A tryptophan sat one residue from the end of the target's chain, on a loop offering its broad aromatic ring to a partner. The target was 8-oxo-dGTP diphosphatase, and the partner was a helical minibinder of 69 residues.

Here is the target: MKYSEELKDRVIRHLAQFSRLEDSAEDLKRAAVAIVIAPDNHSASFLLTRRASKLNSHAGQWALPGGRLDTGETVEEAALRELHEEVGLPEQDITLLGRLDDYATRSGYLISPVVMWASPDIRPVLNPDEVASLHYIPLSELQEQDAAEFITIPESDRPVIRLRFQNSQVHAPTAAVIHQFNEVAIHGRPTRVAHLEQPVFAWK

And here is the starting binder: MRKITFEELLEVFEKAFGEASEEERKLIRRVHEMLVEEGASLEEVRDFIFDPFKFDASEVLFTYILENQ

In silico complex, binder last:
């Protein structure tokens, strides 16, 4: 999939046509994540981080750039601020394309994903206190057969999503958010993900 | 009432994510100290877990704490 103005315009149209579900649960802490489309050797990719680790032999967990909203912040402001703090991308290099569904977590967060388009001229500067590495995940990886796997587990009536890319995998919330990004923003499908379960199997 | 152990929290994390790094072990130990030794509130523990671990690991650790208090 090519990084192009045609792709950018398609994502804008898909997000504009999507009837986004907002959650107004007042008891949940608000958080925002950034799904940033960026070029890697002419290919469209999205940005994903590995959390910081002081020991070089083991990288931390996968995460989208993001975090909690500060008092008085909008979702978009929080996503842009966290992107800048973690990977050094200032907002003048970013175009906001739209939002996906809010995702409520079992731990009491309401995650609001913001889809973004990065300028081809970006020069990321990682914050080593938060991020060990920045990865450009080709959008073509999300298109592969069985990239998204749905599993039934004894701990929940809700299916668990596993998202595979390269030699790695992630679960919800991250996997659910990325899955909806691919379905809605890239393909224009009205797919919902709020029903997808977190990895509760670890409790046993 | 039962006290959650460090070993429980570590096991829960490692079942979901594989072997914890030394830094991740230190953070999980700090979570345990806050919870068991310092009597931190659940909200304080939730906020502490979120900062270094973000969403995915927070879900595993904090939801386990909620279900086993």
């Amino acid at each position: 999939m090519k990084y192009s103005e045609e792709l950018k315009d398609r994502v804008i149209r898909h997000l504009a046509q999507f009837s986004r579900l907002e959650d107004s649960a007042e008891d949940l802490k608000r958080a925002a994540v950034a799904i940033v489309i960026a070029p890697d050797n002419h290919s469209a990719s999205f940005l994903l981080t590995r959390r910081a680790s002081k020991l070089n032999s083991h990288a931390g967990q996968w995460a989208l750039p993001g975090g909690r909203l500060d008092t008085g912040e909008t979702v978009e402001e929080a996503a842009l601020r966290e992107l800048h703090e973690e990977v050094g991308l200032p907002e003048q290099d970013i175009t906001l394309l739209g939002r996906l569904d809010d995702y409520a977590t079992r731990s009491g967060y309401l995650i609001s994903p913001v889809v973004m388009w990065a300028s081809p001229d970006i020069r990321p500067v990682l914050n080593p206190d938060e991020v060990a590495s920045l990865h450009y995940i080709p959008l073509s990886e999300l298109q592969e057969q069985d990239a998204a796997e749905f599993i039934t587990i004894p701990e929940s009536d809700r299916p668990v999503i596993r998202l595979r890319f390269q030699n790695s995998q992630v679960h919800a919330p991250t996997a659910a958010v990325i899955h909806q990004f691919n379905e809605v923003a890239i393909h224009g499908r009205p797919t919902r993900v709020a029903h997808l379960e977190q990895p509760v199997f670890a409790w046993k | 009432m039962r006290k959650i152990t460090f070993e429980e929290l570590l096991e829960v994390f490692e079942k979901a994510f594989g072997e914890a790094s030394e830094e991740e072990r230190k953070l999980i130990r700090r979570v345990h100290e806050m919870l068991v030794e310092e009597g931190a509130s659940l909200e304080e523990v939730r906020d502490f877990i979120f900062d270094p671990f973000k969403f995915d690991a927070s879900e595993v650790l904090f939801t386990y704490i909620l279900e086993n208090q």

Every structure and every shift in binding that I'll describe came from computation, and none was checked by experiment.

In the starting model, the binder's first helix reached the target's tail, and its second lay by the loop around target K54. The third faced target K29 and R68. The fourth ran past target V33, I111 and the T105 to S107 stretch to meet our tryptophan, W203. Each mutant was made from the running best, initially this design, and compared with it.

We begin with A20S, which was predicted to leave the complex about as stable as before. Neither alanine nor serine made lasting contact with the target from this binder loop, so the added hydroxyl apparently had nothing to work with. The starting design stayed in place.

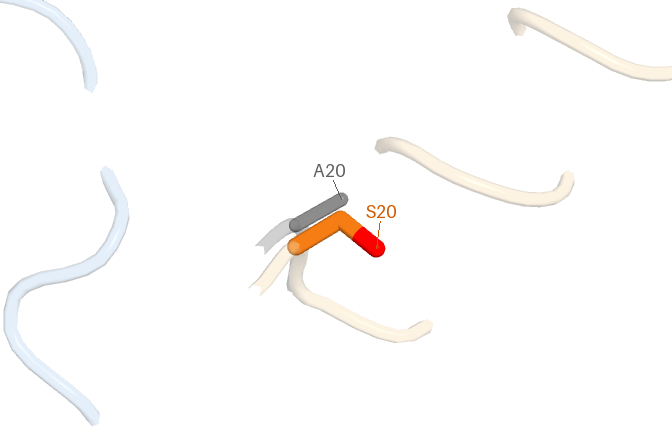
A20S has no target residue near enough to draw; in these close-ups, old side chains are gray, new ones orange and target residues blue. Throughout, dashed lines are the polar contacts of just the one model drawn; the description keeps to bonds found in a majority of the models.

For K15L/E19G/K54F/V60A, the computed verdict on binding was unfavorable. The binder's loop residue K54 had formed a salt bridge with target E86 and a hydrogen bond to the G66 backbone, and phenylalanine could only pack there. Binder positions 15 and 19 lost hydrogen bonds to target K204 and H58, while A60 only grazed target P199. Any of these losses could have mattered, and the mutant was dropped.

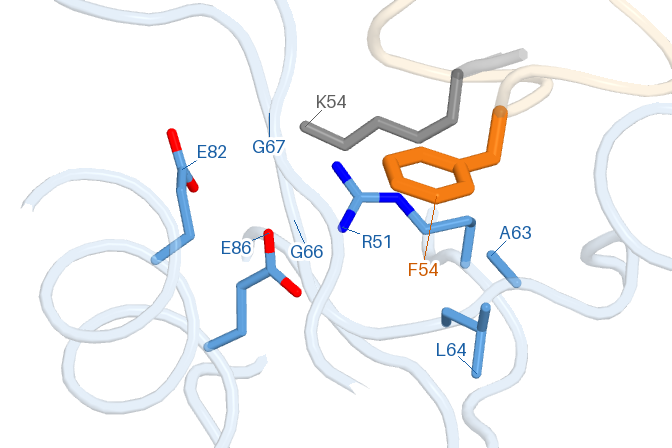
K54F is shown among target residues including R51, A63, G66 and E86.

E59M, by prediction, left the binder holding the target far less tightly. From the fourth helix, E59 had hydrogen-bonded to target T105 and S107 and to the backbone of R106 and S107. With methionine, the binder could not be placed reliably. I'd infer that this cluster of hydroxyls and backbone amides suited a carboxylate much better than a nonpolar chain.

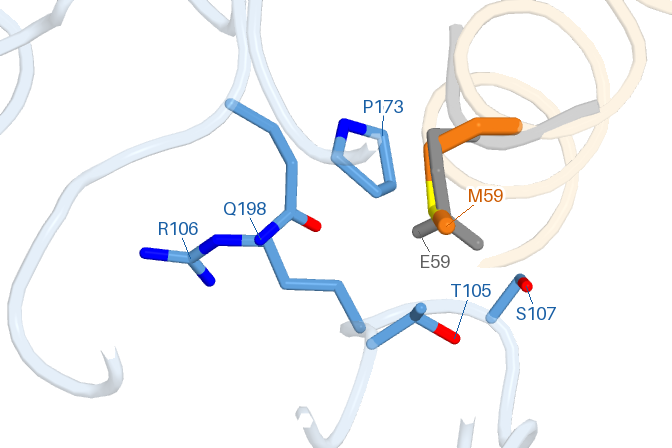
E59M is laid onto the earlier pose, beside target T105, R106 and S107.

Once D47N/D51Q/K54I/E59L was in the sequence, expected affinity was far lower. These four charged binder residues had supplied salt bridges to target K29, R68 and E86, plus the hydrogen bonds around target S107. All became neutral together, and no trustworthy complex emerged, so we can't divide up the blame.

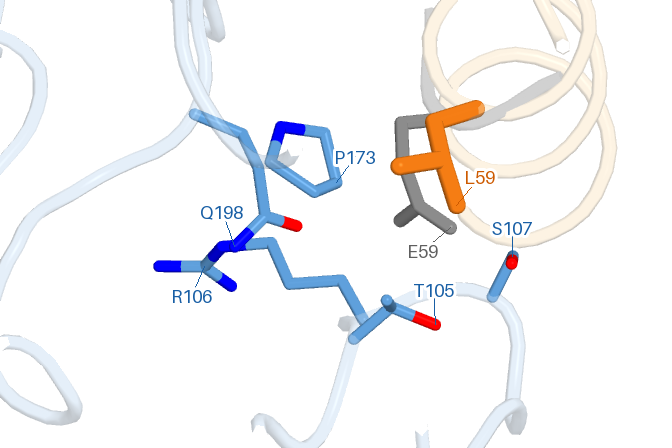
E59L is overlaid on the earlier pose, near target T105, S107, P173 and Q198.

F55Y was predicted to stabilize the complex. At the start of the fourth helix, phenylalanine had rested against target A31, V33, I111 and P173. Tyrosine kept V33 and I111, picked up A63, and hydrogen-bonded to the target backbone at L64, G66 and G67. The pocket seemed to have greasy walls and a polar edge, a good match for a ring tipped with a hydroxyl. This became the running best.

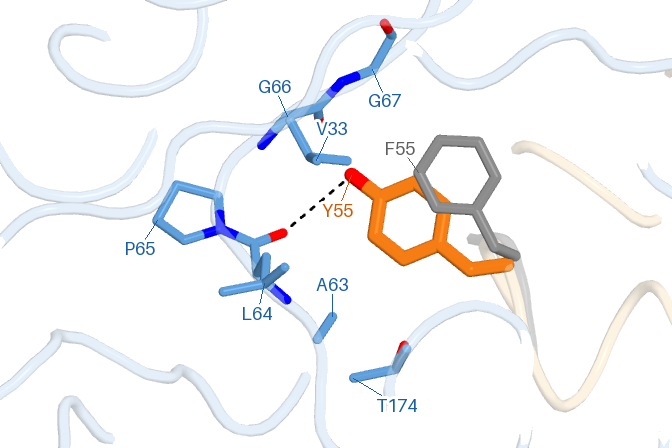
F55Y appears with target V33, T174 and the stretch from A63 to G67.

Looking at V12T/K15R/F53M/K54Q, the modelled verdict was strongly unfavorable. Glutamine at binder position 54 gave up the salt bridge to target E86 and the hydrogen bond to G66, and neighboring Y55 lost its bond to target L64. In the first helix, positions 12 and 15 no longer packed against target A202. Position 53 only brushed target Q61, before and after. With losses in separate places, no single cause stood out.

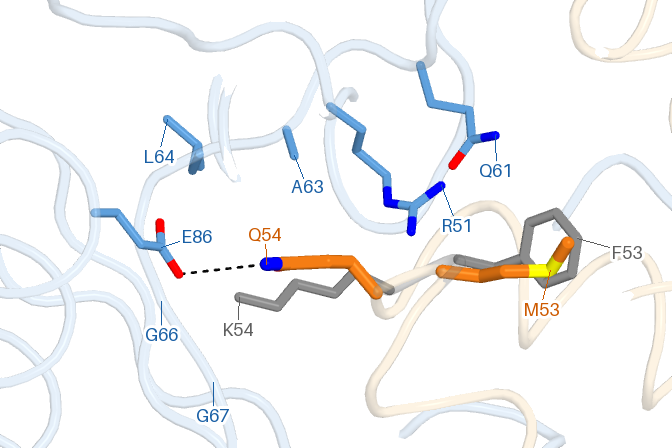
K54Q and F53M are shown with target residues including R51, Q61, G66 and E86.

F53N probably left the binder gripping far less tightly, according to the model, which found no dependable arrangement for the pair. The contacts didn't explain this, since F53 had hardly reached target Q61. Perhaps its ring supported the binder's own fold at the end of the third helix.

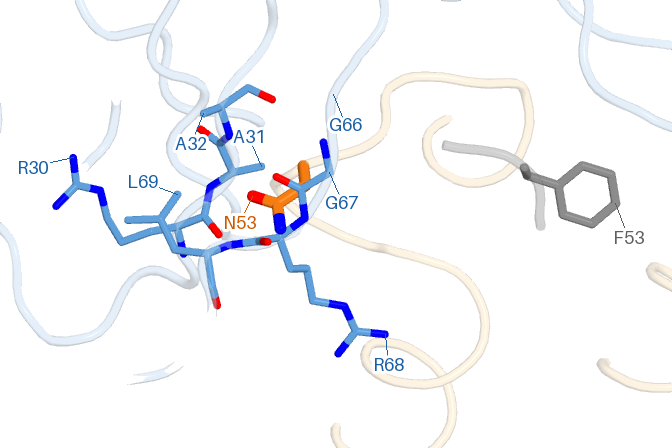
F53N is placed on the earlier pose, with target R30 to A32 and G66 to L69.

With D47E/D56A/E59K/F62L in place, predicted affinity fell steeply. Binder D56 had hydrogen-bonded to target T174, which an alanine side chain cannot do, and lysine reversed the charge facing the target's S107 loop. The other substitutions altered binder residues that had touched target K29 and S107. The resulting complex was too uncertain to read, though I'd suspect the missing carboxylates.

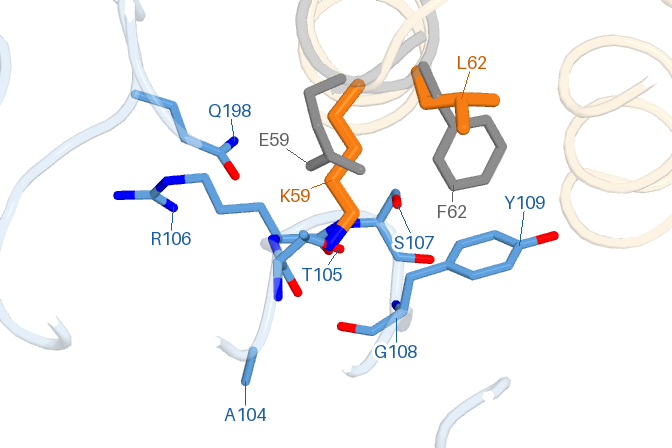
E59K and F62L are superimposed on the earlier pose, alongside target A104 to Y109 and Q198.

V12A/R46Q/I49L/P52G stabilized the computed complex. In the third helix, binder R46 had sat close to target K29, positive against positive. Glutamine removed that clash, kept the packing against target K29 and Y109 and the bond to the S107 backbone, and added a bond to the S107 side chain. Binder A12 and G52 made only glancing contacts, and L49 made no persistent one. Charge relief is an attractive explanation, but R46Q was never tested alone. All four joined F55Y in the running best.

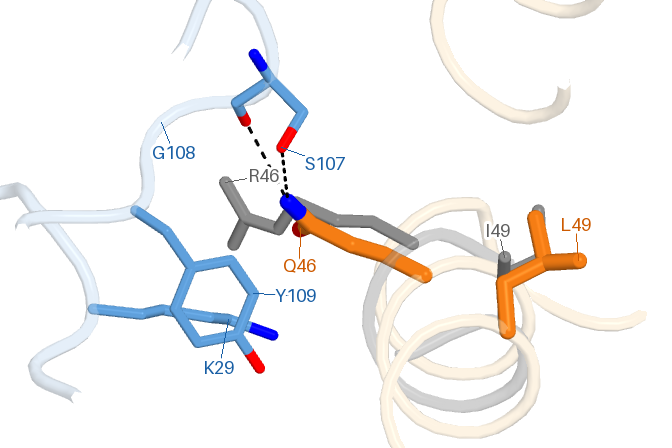
R46Q and I49L are drawn with target K29, S107, G108 and Y109.

For Y55N, the predicted binding verdict was heavily unfavorable. Asparagine still touched target I111 and P173, but lost the packing against V33, A63, L64 and G66, along with the hydrogen bonds to the target backbone. Polarity alone was apparently not enough, and the side chain probably needed the ring's bulk and reach.

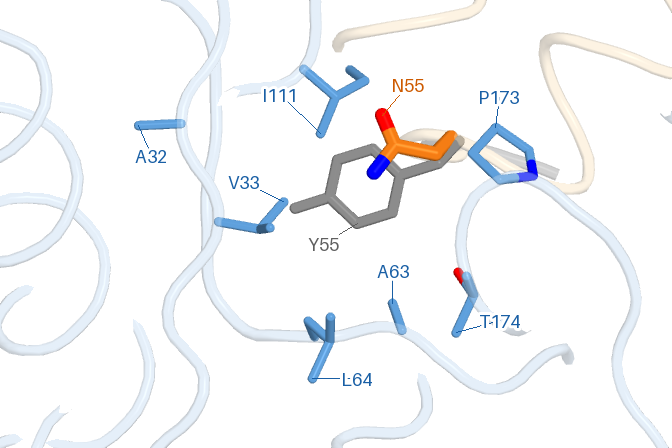
Y55N is shown amid target residues including V33, A63, L64, I111 and P173.

E59R was expected to leave the binder far more loosely attached, and it gave no credible bound structure. Glutamate had been hydrogen-bonding to target T105, S107 and Q198 and to the loop backbone. Arginine is longer, positive and a hydrogen-bond donor, so, like methionine, it presumably could not stand in for an acceptor.

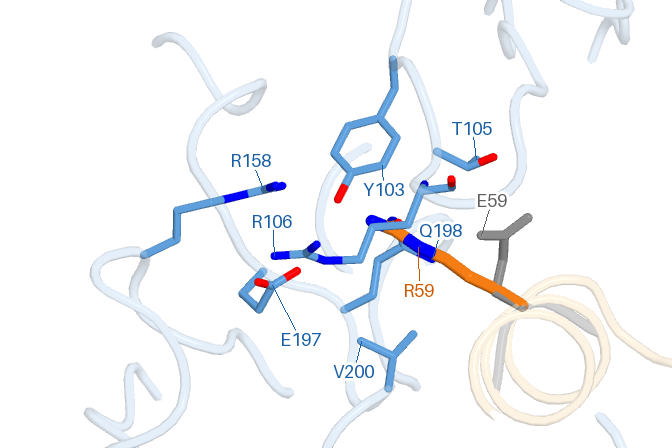
E59R is set onto the earlier pose, near target T105, R106, R158 and Q198.

Once A12I/F17Y/D47Y/F50Y went in, computed affinity was much lower. Binder D47 had paired with target K29 and R68, while F50 had lain against target G67, R68 and Y109. Two tyrosines there removed a charge and may have crowded the patch. The binder's placement was unresolved, however, and the first-helix substitutions near target W203 and H171 could also have contributed.

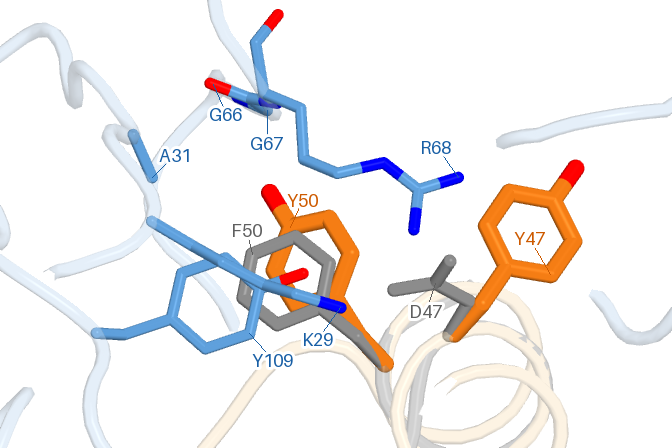
D47Y and F50Y are laid over the earlier pose, beside target K29, G67, R68 and Y109.

F13H/F48M/D51N/D56A was predicted to destabilize the complex severely, leaving no reliable geometry to inspect. It removed the binder charge that had paired with target R68 and the carboxylate that had bonded to target T174. It also replaced two phenylalanines, near target Q61 and K54, that may have braced the binder itself. D56A had now appeared in two poorly faring mutants, though always in company.

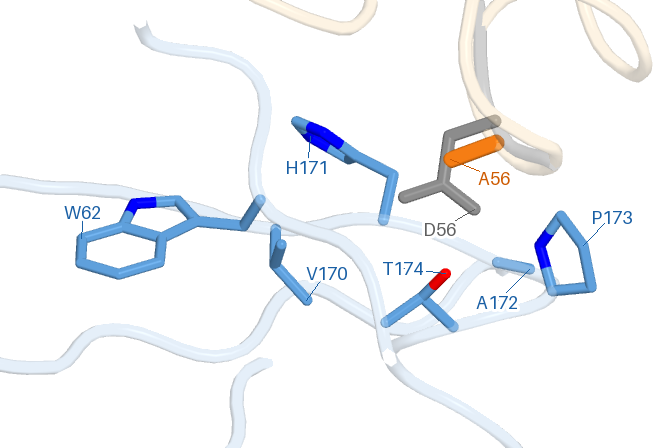
D56A is shown with target W62 and the segment from V170 to T174.

Turning to K15E/E19K/Y55F/E59D, the modelled verdict was neutral, and the running best stood. Aspartate at binder position 59 kept hydrogen bonds to target S107 and its backbone, though not to T105 or R106. Phenylalanine still filled the pocket by target V33 and I111, without tyrosine's hydrogen bonds. Binder E15 leaned on target W203, and K19 had no regular partner. A ring and a carboxylate seemed to preserve the essentials. Since tyrosine had helped earlier, something here may have offset its removal.

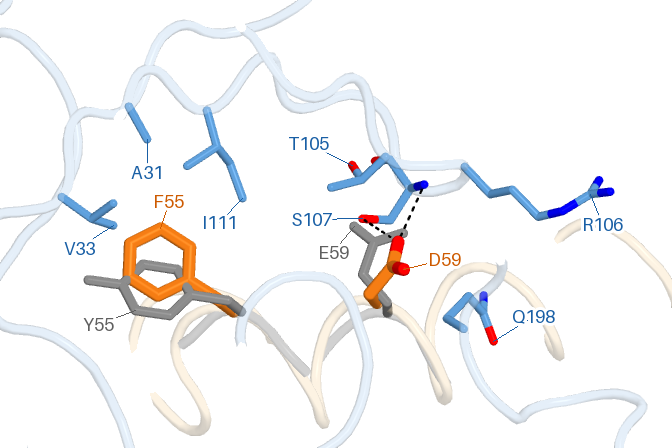
Y55F and E59D appear with target residues including V33, T105, S107 and I111.

K26R probably left the binder holding on about as tightly, by the model's estimate. In the second helix, lysine had rested on target L55, whereas arginine only skimmed it. That contact seemed to count for little, and the substitution was not kept.

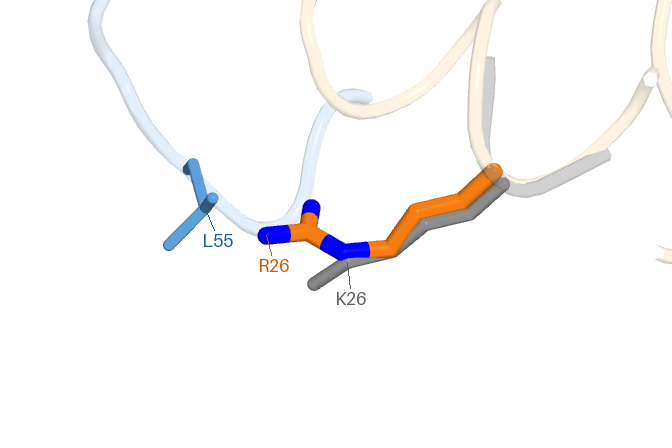
K26R is drawn next to target L55.

With K54P/Y55F/D56Y/E59D in the sequence, expected affinity was far lower, and no convincing complex formed. Y55F and E59D had been tolerated together in another mutant, which pointed toward the other two substitutions. Proline removed the charge that met target E86 and would have constrained the binder's loop, while tyrosine put a bulky ring where aspartate had bonded to target T174.

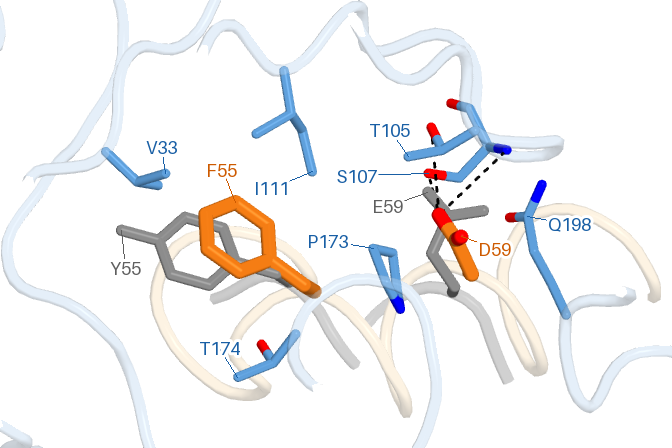
E59D and Y55F are shown near target V33, T105, S107, I111 and T174.

The best design overall, then, carried V12A/R46Q/I49L/P52G/F55Y. It was predicted to bind far better than the start, with a confidently modelled interface.

Here is its sequence: MRKITFEELLEAFEKAFGEASEEERKLIRRVHEMLVEEGASLEEVQDFLFDGFKYDASEVLFTYILENQ

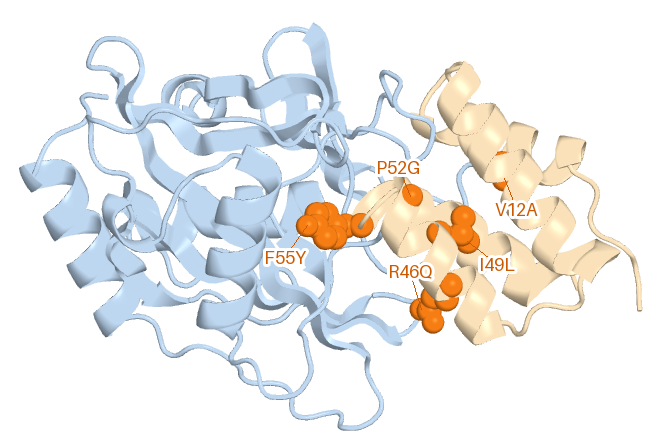
The whole final complex shows the target in pale blue, the binder in pale orange, and side chains that differ from the start as orange spheres.

So what did this target want? The predictions favored an aromatic ring at binder position 55, preferably tyrosine, packing against target V33 and I111 while bonding to the L64 and G66 backbone. They also favored a carboxylate at position 59, facing target T105 to S107. Glutamate served there, and aspartate was tolerated in one combination.

On evidence from combined substitutions only, they favored keeping binder K54 opposite target E86, binder D56 against target T174, and binder D47, F50 and D51 along the target's K29 and R68 patch. Beside that positive patch, neutral glutamine at position 46 appeared preferable to arginine. Binder positions 20 and 26 tolerated the mild substitutions tried.

The predictions argued against a nonpolar or positive residue at binder position 59, a small polar one at 55, and stripping several interface charges at once. They also argued against trading binder F53 for asparagine, even though that ring scarcely met the target.